# Mutating a minibinder against a DUF4148 protein

A polar protein surface poses a chemical problem: its side chains are already well served by water, and a binder must compensate for the water it displaces. The site studied here, on a DUF4148 domain-containing protein from Oxalobacteraceae, was such a surface. It was mostly helical and mixed acidic, amide and a few basic side chains with alanines and some larger hydrophobic residues.

Target sequence: MFTMSRKLASIAILTGLAALSIQSSYARDTDFAKDHPRRAEVIQREKHQKATNAKDAKNGSLTQAQAHQLNKEDNSIRREERADAAAGGGRITKSEQKQLNQQENAVNAQRSADIQSNKAGIATGK

Starting binder, 94 residues: MTEAERQLDAQLEALARDEEDREAVERIRELARRGNPVLARSALRALSDGKISPEDRERIRELQQGFLRGELSAERVHEGLREIRRAQRAAEAR

Computed backbone of the complex, before any changes:
């Protein structure tokens, strides 16, 4: 008497799909990074920031609204990077990479400020 | 105070060459103060194009003011800024 939805098949499928997805993504990222090192650097940094935003919401350092806002800002940087690459024939310039990194730095600074504000419990009078 | 804030301030001072640029710089500072530093940097990128037309400057002003008045979302302003930059690059390629 086995239910398909709760059996190992569901777990194995998700595990197998996740493994294949990770492996496929890793292989594509490596090939992309060889051909587009500036874009790969920006994209990998953005991915890391979104993972950190999610982790900090899960552990309570950020509120869900704060993490959502930070993710929206990272998504806007992603779209801006795509627009830069489209205008550059699939590539971005060194100057564009620097400007996109500065935007990612601003997201990181905002995340840190949000965490510190939450820890301080926002005293009255300020 | 942060490195990101100091970098923005330095870039804004380098941009402010005349009165029209000073007004644009102040709008960017207000975007950053309102807690949207990514949008502030996107506006800076669009205004830093050395070939920006008066029409594009006006459109950027309208987008920024729409955000500051609460009439436009940050996402809508980001989209408008990207459209302006794409149009300028297309005109340069001609």
């Amino acid at each position: 008497m086995f239910t398909m939805s709760r059996k190992l098949a569901s777990i194995a499928i998700l595990t197998g799909l996740a493994a294949l997805s990770i492996q496929s993504s890793y292989a594509r990222d490596t090939d992309f990074a060889k051909d587009h090192p500036r874009r790969a650097e920006v994209i990998q940094r953005e991915k890391h920031q979104k993972a950190t935003n999610a982790k900090d919401a899960k552990n309570g350092s950020l509120t869900q609204a704060q993490a959502h806002q930070l993710n929206k800002e990272d998504n806007s940087i992603r779209r801006e990077e795509r627009a830069d690459a489209a205008a550059g024939g699939g590539r971005i310039t060194k100057s564009e990479q620097k400007q996109l990194n500065q935007q990612e730095n601003a997201v990181n600074a905002q995340r840190s400020a949000d965490i510190q504000s939450n820890k301080a419990g926002i005293a009255t009078g300020k | 105070m942060t490195e990101a804030e100091r970098q923005l301030d330095a870039q804004l001072e380098a941009l402010a060459r005349d009165e029209e640029d000073r007004e644009a710089v102040e709008r960017i500072r207000e975007l950053a103060r309102r807690g949207n530093p990514v949008l502030a940097r996107s506006a800076l990128r669009a205004l830093s194009d050395g070939k920006i037309s008066p029409e594009d400057r006006e459109r950027i002003r309208e987008l920024q003011q729409g955000f500051l008045r609460g009439e436009l979302s940050a996402e809508r302003v980001h989209e408008g800024l990207r459209e302006i930059r794409r149009a300028q690059r297309a005109a340069e390629a001609r």

All structures and outcomes below were computed from models of the interface, and none was measured.

In the starting model, binder helix 3 lay against the target's Glu73, Ile77 and Glu80 and the stretch from Gln99 to Ala106. Helix 5 ran along the target from Ser76 to Ala87, and helix 1 reached target Gln102. Each design mutated the running best, which at first was the starting binder.

## Design 1: Arg45 to Met

The model's verdict on Arg45 to Met was greatly impaired binding. From helix 3, the binder's arginine had formed salt bridges with target Glu80 and Asp84, hydrogen-bonded to Gln99, and rested against Glu80 and Gln99. Methionine kept a long, flexible chain but gave up the charge and hydrogen-bond donors, which probably explains why the mutant could not be placed reliably on the target. Arg45 stayed.

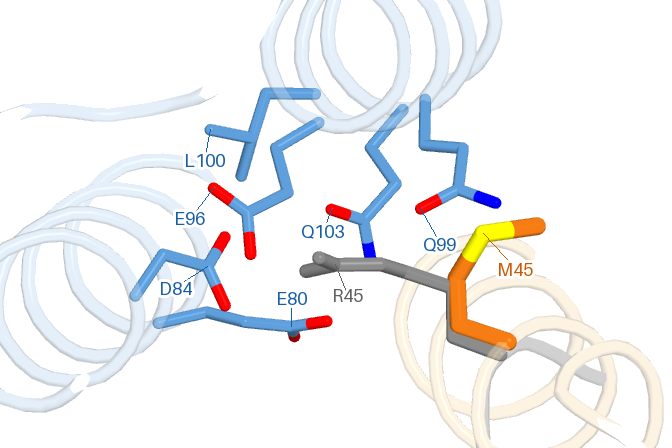
Binder Arg45 (gray) to Met (orange), overlaid on the earlier pose, with target residues including Glu80, Asp84 and Gln99 in blue. The close-ups each come from a single predicted structure, whose polar contacts are dashed; some don't hold up in repeat predictions, and the text doesn't count them.

## Design 2: Glu75 to Trp

Glu75 to Trp was notable for a steep fall in predicted binding. The binder's glutamate, on helix 5, had only grazed target Arg79, and no trustworthy pose emerged for the mutant. So slight a contact did not explain the loss, although a bulky indole may have been hard to accommodate there. The mutation was dropped.

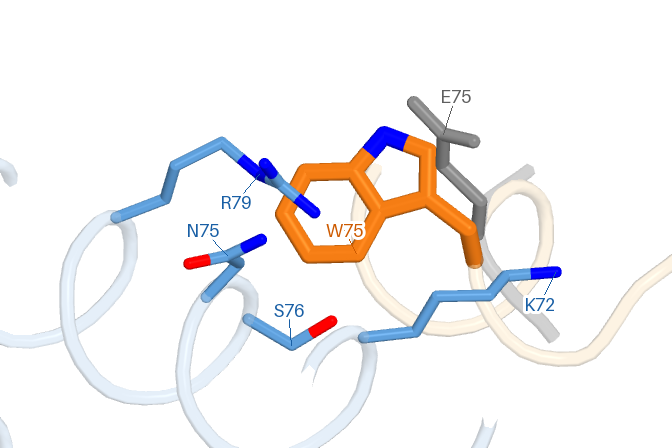
Binder Glu75 to Trp, overlaid on the earlier pose near target Lys72, Asn75, Ser76 and Arg79.

## Design 3: Val38 to His

The computed effect of Val38 to His on binding was strongly negative. This helix 3 valine had nestled against target Glu73 and Ile77, the latter one of the site's few sizeable hydrophobic residues. Histidine, larger and more polar, plausibly suited that spot poorly, though its placement was too uncertain to tell. The binder kept Val38.

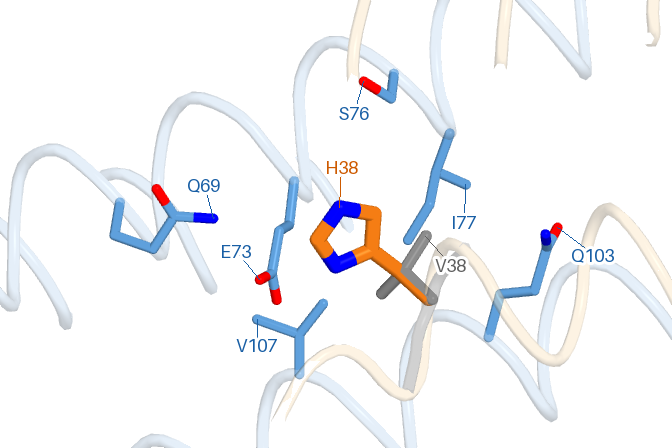
Binder Val38 to His, overlaid on the earlier pose near target Glu73, Ile77 and Val107.

## Design 4: Gln11 to Tyr and Arg82 to Gln

Against the running best, Gln11 to Tyr with Arg82 to Gln was computed to bind far worse. Binder Gln11, on helix 1, had hydrogen-bonded to target Gln102. Binder Arg82, on helix 5, had leaned on target Arg79 and Glu80, close to the former's like charge. Any relief from that repulsion may have been outweighed by lost contacts, but no dependable pose showed this, and neither mutation was tested alone. Both were discarded.

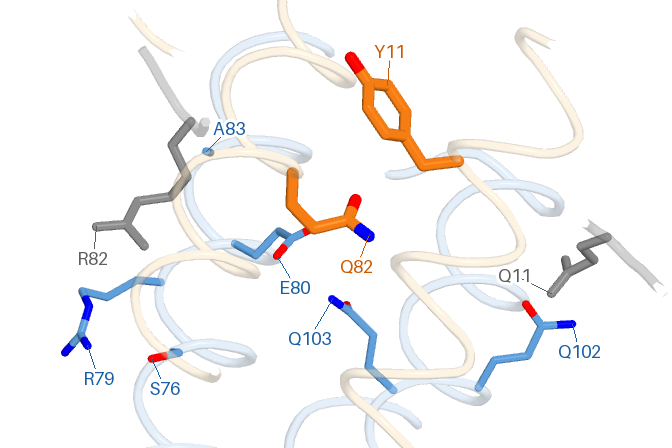
Binder Gln11 to Tyr and Arg82 to Gln, overlaid on the earlier pose near target Arg79, Glu80 and Gln102.

## Design 5: His78 to Leu and Arg82 to Glu

The binder with His78 to Leu and Arg82 to Glu was a much weaker predicted hit than the running best. On helix 5, His78 had rested on target Ser76, and Arg82 on target Arg79 and Glu80. A glutamate might attract the target's Arg79 yet repel its Glu80, while leucine would offer the serine no polar partner. The model settled on no clear arrangement, and the pair was set aside.

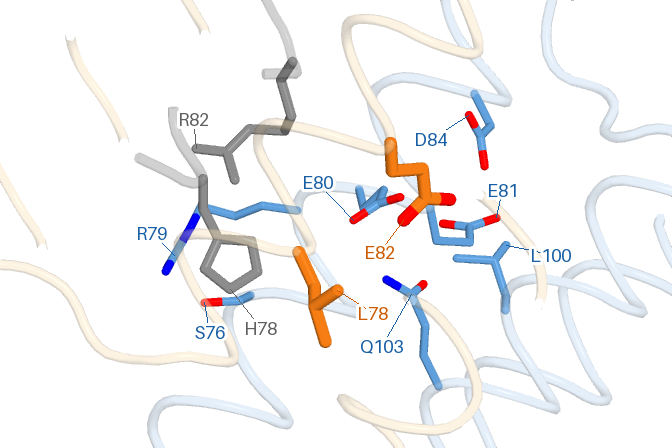
Binder His78 to Leu and Arg82 to Glu, overlaid on the earlier pose near target Ser76, Arg79 and Glu80.

## Design 6: Arg89 to Lys

For Arg89 to Lys, the model returned improved binding. The helix 5 arginine had lain against target Ala87 and formed a salt bridge with Glu96. Lysine preserved these interactions and added a hydrogen bond to the backbone of target Asp84. Its shorter chain and compact ammonium group seemingly fitted better while supplying the same charge. This design became the running best.

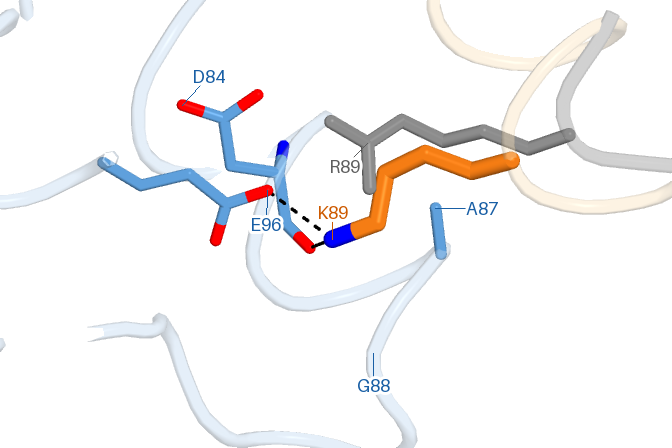
Binder Arg89 to Lys with target Asp84, Ala87, Gly88 and Glu96.

## Design 7: Arg45 to Tyr and Arg82 to His

Arg45 to Tyr with Arg82 to His merited attention because it severely impaired predicted binding. Tyrosine could not reproduce the salt bridges from binder Arg45 to target Glu80 and Asp84. Histidine shortened a side chain that, in the running best, touched target Arg79, Glu80 and Ala83. No credible pose was found, and design 1 made the loss of Arg45 the likelier cause. Neither mutation was kept.

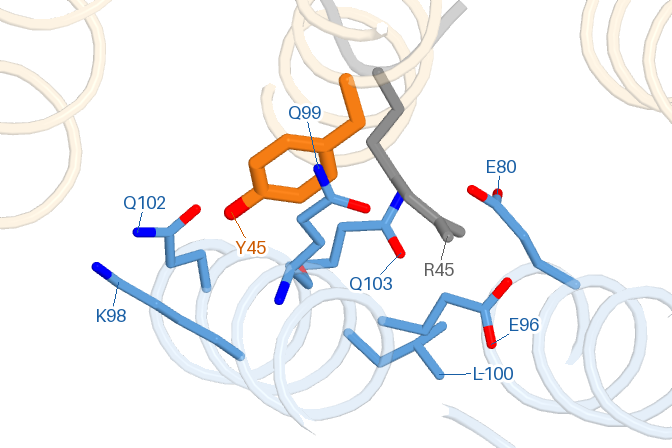
Binder Arg45 to Tyr, overlaid on the earlier pose near target Glu80, Gln99 and Gln102.

## Design 8: Ala4 to Thr and Arg41 to Leu

Ala4 to Thr and Arg41 to Leu together had a large negative effect on modelled binding. Binder Ala4, on helix 1, had sat against target Asn105. Binder Arg41, on helix 3, had stretched along target Gln102 and Gln103, hydrogen-bonding to Gln102. A leucine side chain cannot make that bond, and branched threonine is less comfortable in a helix than alanine. Either could have contributed to an unresolved pose, and both were dropped.

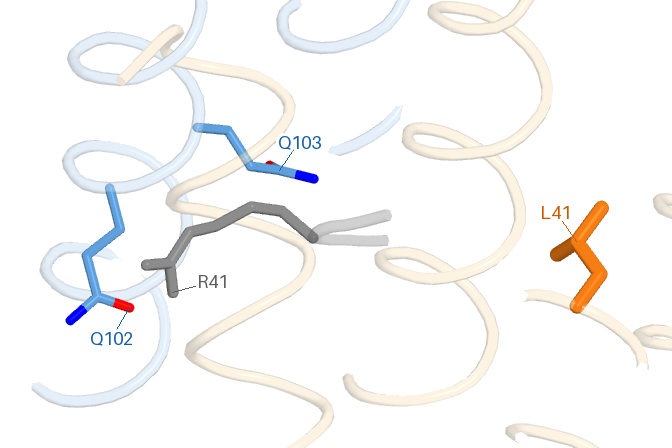
Binder Arg41 to Leu, overlaid on the earlier pose beside target Gln102 and Gln103.

## Design 9: Arg85 to Met and Lys89 to Ile

Compared with the running best, Arg85 to Met with Lys89 to Ile came out far worse in computed binding. Binder Arg85 had formed salt bridges with target Asp84 and Glu96, while Lys89 engaged the target's Glu96, Ala87 and Asp84 backbone. The hydrophobic replacements presumably left those carboxylates without partners on helix 5, and the model could not position the binder with confidence. Both basic residues stayed.

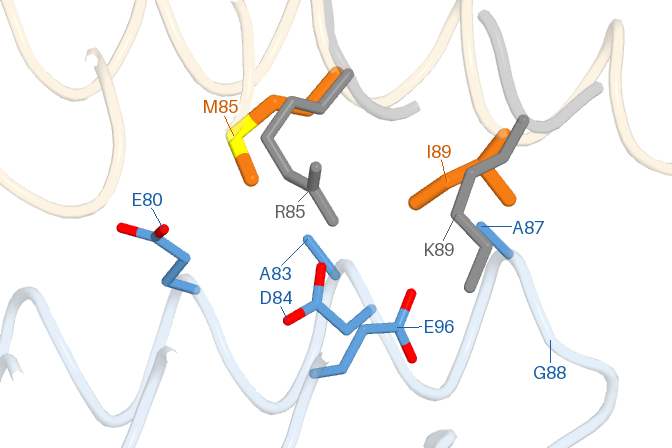
Binder Arg85 to Met and Lys89 to Ile, overlaid on the earlier pose near target Asp84, Ala87 and Glu96.

## Design 10: Ser42 to Asn and Arg45 to Asp

With Ser42 to Asn and Arg45 to Asp, the binder was predicted to be far weaker than the running best. Ser42, about a turn from Arg45 on helix 3, had hydrogen-bonded to target Glu80 and Gln103. Aspartate at position 45 would face target Glu80 and Asp84 with their own charge, probably turning attraction into repulsion. No reliable pose emerged, and the asparagine's share remained unknown. The pair was rejected.

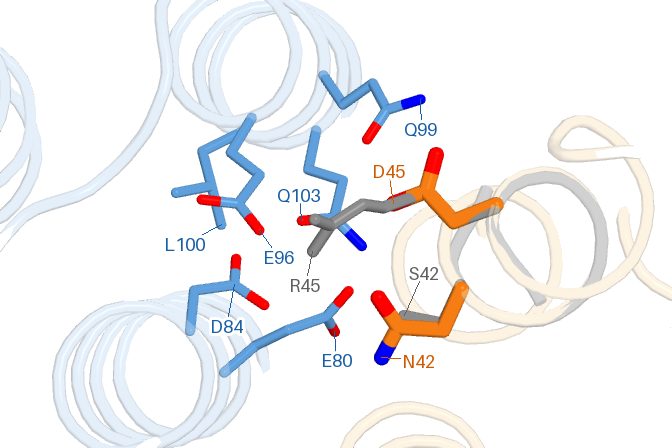
Binder Ser42 to Asn and Arg45 to Asp, overlaid on the earlier pose near target Glu80, Asp84 and Gln103.

## Design 11: Gly35 to Asp and Val38 to Pro

Modelling Gly35 to Asp with Val38 to Pro gave greatly impaired binding. Binder Gly35, in a loop, had brushed target Glu73 and Gln110, and Val38 had fitted against target Glu73 and Ile77. Aspartate may have been repelled by that glutamate, and proline may have altered the start of helix 3 or its packing. The pose was too doubtful to distinguish these ideas, and neither mutation went forward.

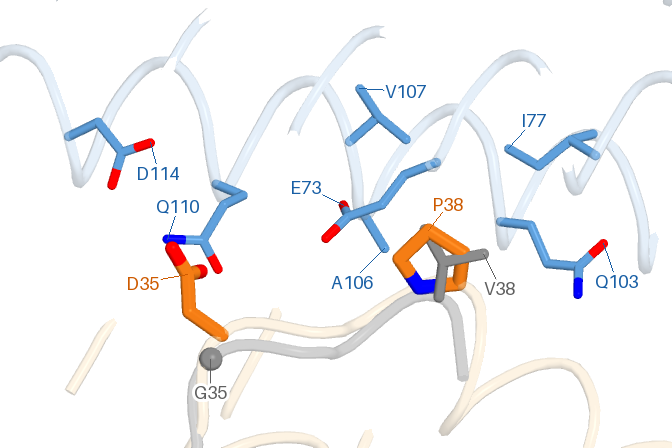
Binder Gly35 to Asp and Val38 to Pro, overlaid on the earlier pose near target Glu73, Ile77 and Gln110.

## Design 12: Asn36 to His and Pro37 to Ser

Asn36 to His with Pro37 to Ser was of interest because it improved predicted binding. At binder loop position 36, histidine skimmed target Gln69 and Glu73 just as asparagine had. On helix 3, Pro37 had pressed against target Ala106, which serine scarcely reached. Elsewhere, binder Gln7 gained packing against target Gln102, and binder Lys89 against target Glu96.

The local contacts did not explain the gain, though a small resettling of the binder might. Both mutations joined Lys89 in the running best.

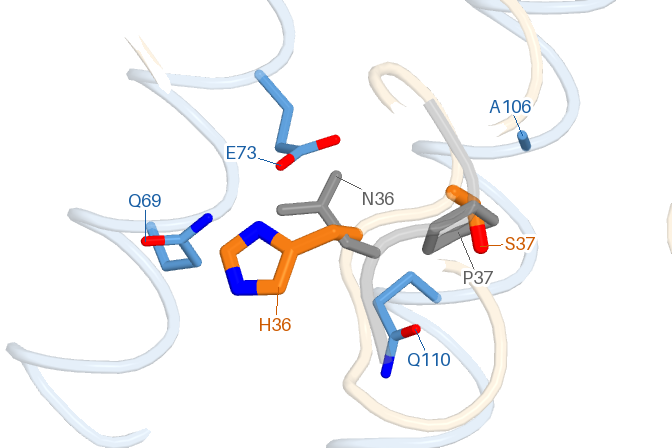
Binder Asn36 to His and Pro37 to Ser with target Gln69, Glu73, Ala106 and Gln110.

## Design 13: Ser42 to Asn and Arg45 to Tyr

The predicted effect of Ser42 to Asn with Arg45 to Tyr was heavily negative. Both original binder residues had engaged target Glu80, serine through a hydrogen bond and arginine through a salt bridge. A longer amide and a neutral ring probably served that carboxylate poorly, although no convincing complex was available to inspect. The running best was unchanged.

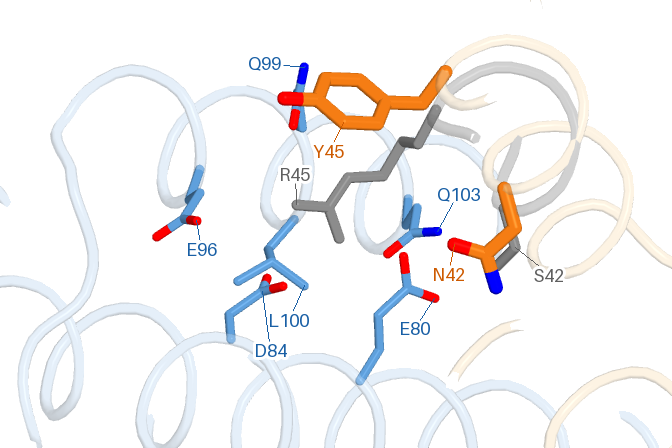
Binder Ser42 to Asn and Arg45 to Tyr, overlaid on the earlier pose near target Glu80, Asp84 and Gln103.

## Design 14: Ala4 to Pro and Arg45 to Tyr

Set beside the running best, Ala4 to Pro with Arg45 to Tyr was computed to bind much more weakly. Binder Ala4 had by then only glancing contact with target Asn105, Ala106 and Ala109, whereas Arg45 still bridged target Glu80 and Asp84. The mutant's position was uncertain. Losing the arginine was a plausible explanation, so the result said little about proline. Neither mutation was retained from this design.

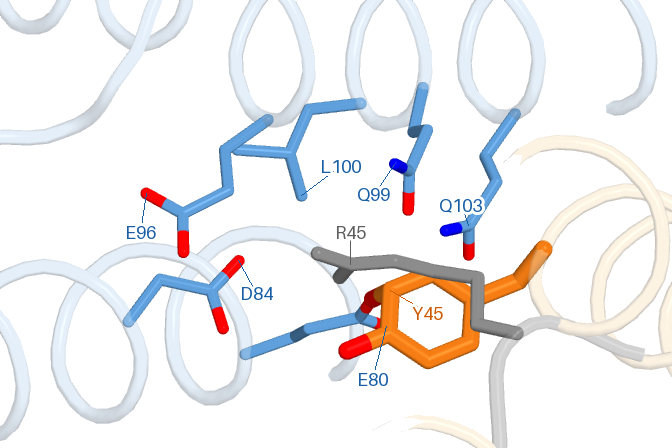
Binder Arg45 to Tyr with target Glu80, Asp84, Glu96 and Gln99.

## Design 15: Arg45 to Tyr and Arg82 to His

The binder with Arg45 to Tyr and Arg82 to His was a far weaker predicted hit than the running best. This repeated design 7 on a binder now carrying His36 and Ser37, and again yielded no dependable pose. Those additions apparently could not offset disturbing Arg45's salt bridges to target Glu80 and Asp84 together with Arg82's packing around target Arg79. The pair was discarded.

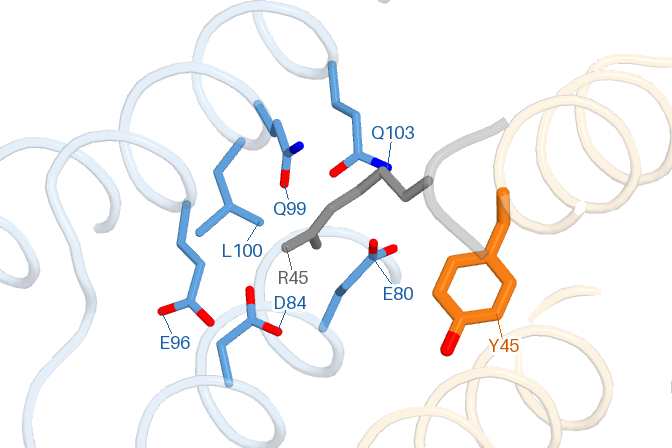
Binder Arg45 to Tyr, overlaid on the earlier pose near target Glu80, Asp84 and Gln99.

## Design 16: Arg45 to Tyr and Glu79 to Asp

The prediction for Arg45 to Tyr with Glu79 to Asp was sharply impaired binding. Here the binder took up a shifted pose that could be examined. Tyr45 lay against target Gln99 and hydrogen-bonded to Gln102, but the arginine's salt bridges to target Glu80 and Asp84 were gone. On helix 5, binder Asp79 formed a salt bridge with target Arg79, where the glutamate had made no consistent contact.

Binder Arg85 also gained a hydrogen bond to target Gln99. However, binder Gln11, Ser42 and Lys89 lost theirs to the target's Gln102, Glu80 and Asp84 backbone, respectively. The new contacts evidently did not repay the losses, which suggested that Arg45 helped hold the wider interface in register. Both mutations were dropped.

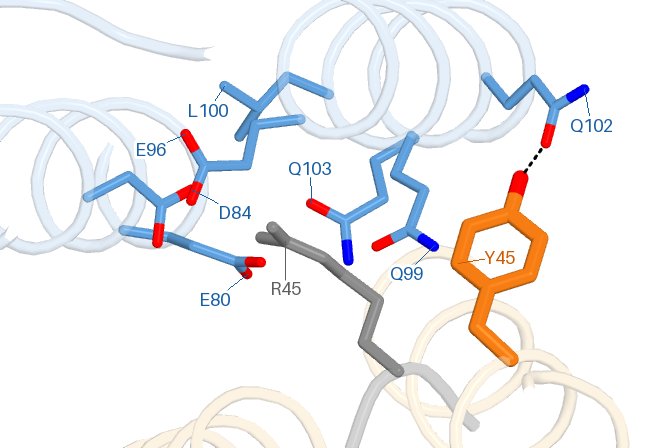
Binder Arg45 to Tyr with target Glu80, Asp84, Gln99 and Gln102.

## Design 17: Ala4 to Pro and Arg82 to His

Ala4 to Pro with Arg82 to His deserved a look because it improved modelled binding. Proline settled against target Asn105, Ala106 and Ala109, which alanine had only brushed, and it sat near the start of helix 1, where its ring is usually tolerated. His82 preserved the packing against target Arg79, Glu80 and Ala83 and, being mostly neutral, removed the close approach of like charges.

Binder Arg41 and Arg86 gained packing against target Ala106 and Ala87, respectively, while Arg41 lost its hydrogen bond to target Gln102 and Ser42 its bond to target Gln103. Better packing, less repulsion or both could account for the gain. Each mutation had earlier fared badly alongside Tyr45, which further implicated the tyrosine. This design became the running best.

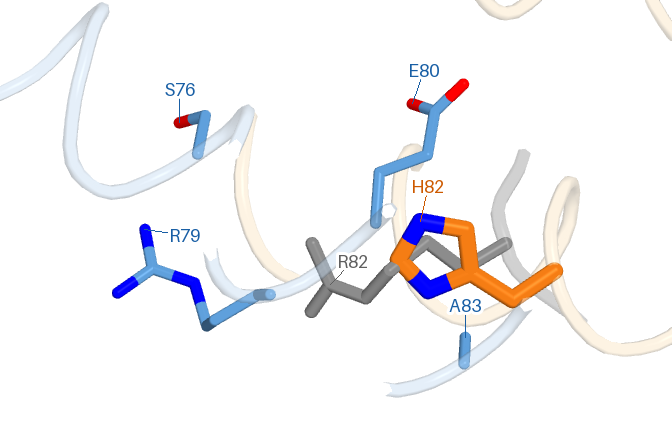
Binder Arg82 to His with target Ser76, Arg79, Glu80 and Ala83.

## Design 18: Gln7 to Met and Arg85 to Gly

Gln7 to Met with Arg85 to Gly had a strongly negative effect on expected binding. Binder Gln7, on helix 1, had lain against target Gln102 and hydrogen-bonded to it, a bond methionine would replace poorly. Glycine removed the side chain that bridged target Asp84 and Glu96 and may also have loosened helix 5. No secure pose was found, and both mutations were rejected.

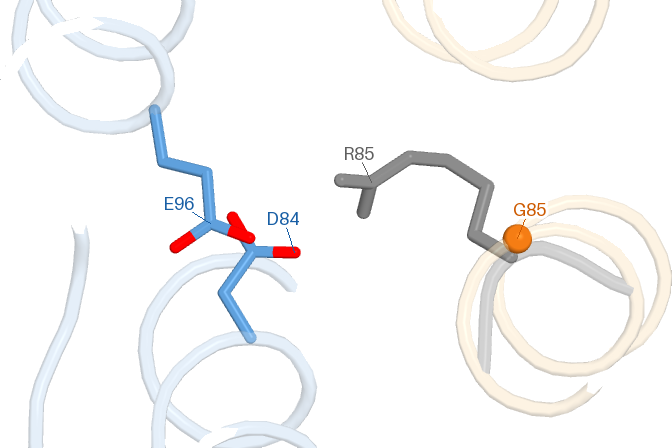
Binder Arg85 to Gly, overlaid on the earlier pose beside target Asp84 and Glu96.

## Design 19: Gly35 to Ser and Arg45 to Gln

Relative to the running best, Gly35 to Ser with Arg45 to Gln was far worse for computed binding. The binder's loop glycine had hardly touched target Glu73. Glutamine could still donate hydrogen bonds but lacked arginine's reach and charge toward target Glu80 and Asp84. That loss probably lay behind the ill-defined pose, though a change in the loop could not be excluded. Neither mutation was kept.

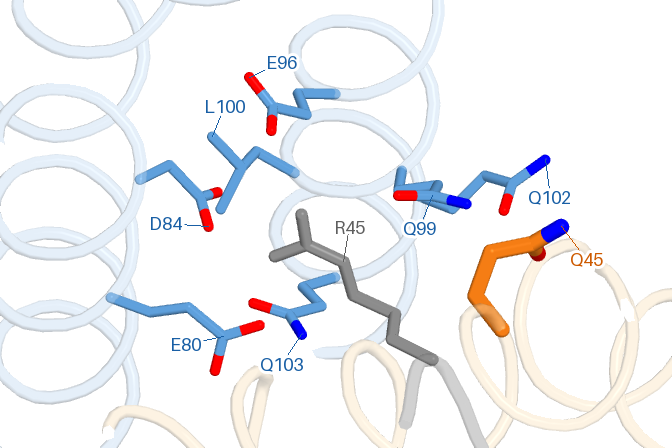
Binder Arg45 to Gln, overlaid on the earlier pose near target Glu80, Asp84 and Gln99.

## The resulting binder and the target's preferences

Design 17 was the best overall, with a confidently modelled interface and far better predicted binding than the start. It carried Ala4 to Pro, Asn36 to His, Pro37 to Ser, Arg82 to His and Arg89 to Lys.

Final sequence: MTEPERQLDAQLEALARDEEDREAVERIRELARRGHSVLARSALRALSDGKISPEDRERIRELQQGFLRGELSAERVHEGLHEIRRAQKAAEAR

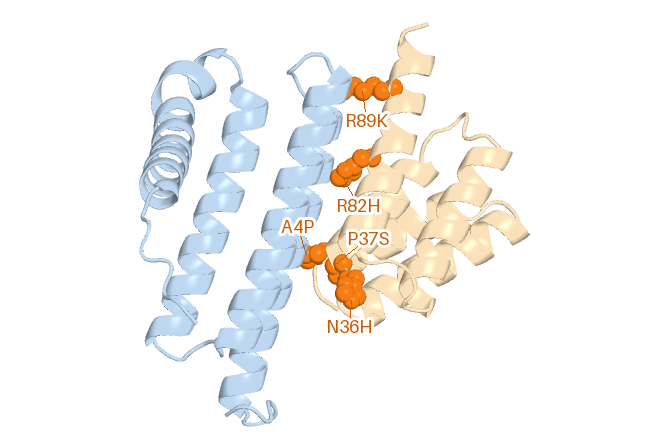
The final complex, with the target pale blue, the binder pale orange and the side chains that differ from the start as orange spheres.

Above all, the predictions favored positive charge facing the target's Glu80, Asp84 and Glu96, supplied by binder Arg45, Arg85 and Lys89. Every design that replaced Arg45 fared far worse, although only methionine was tested alone. At position 89, lysine was preferred to arginine.

Around those charges, the models favored compact nonpolar binder residues, with Val38 against target Ile77 and Pro4 against target Ala106 and Ala109. They retained hydrogen bonds from binder Ser42 to target Glu80 and from binder Gln7 to target Gln102, along with binder His78 against target Ser76. Beside target Arg79, histidine suited binder position 82, while designs with glutamine or glutamate there did poorly. Apart from Val38, these preferences rested on paired mutations and were less certain.

The predictions argued against neutralizing or reversing the charges that faced the acidic patch, and against putting histidine at binder position 38 or tryptophan at binder position 75.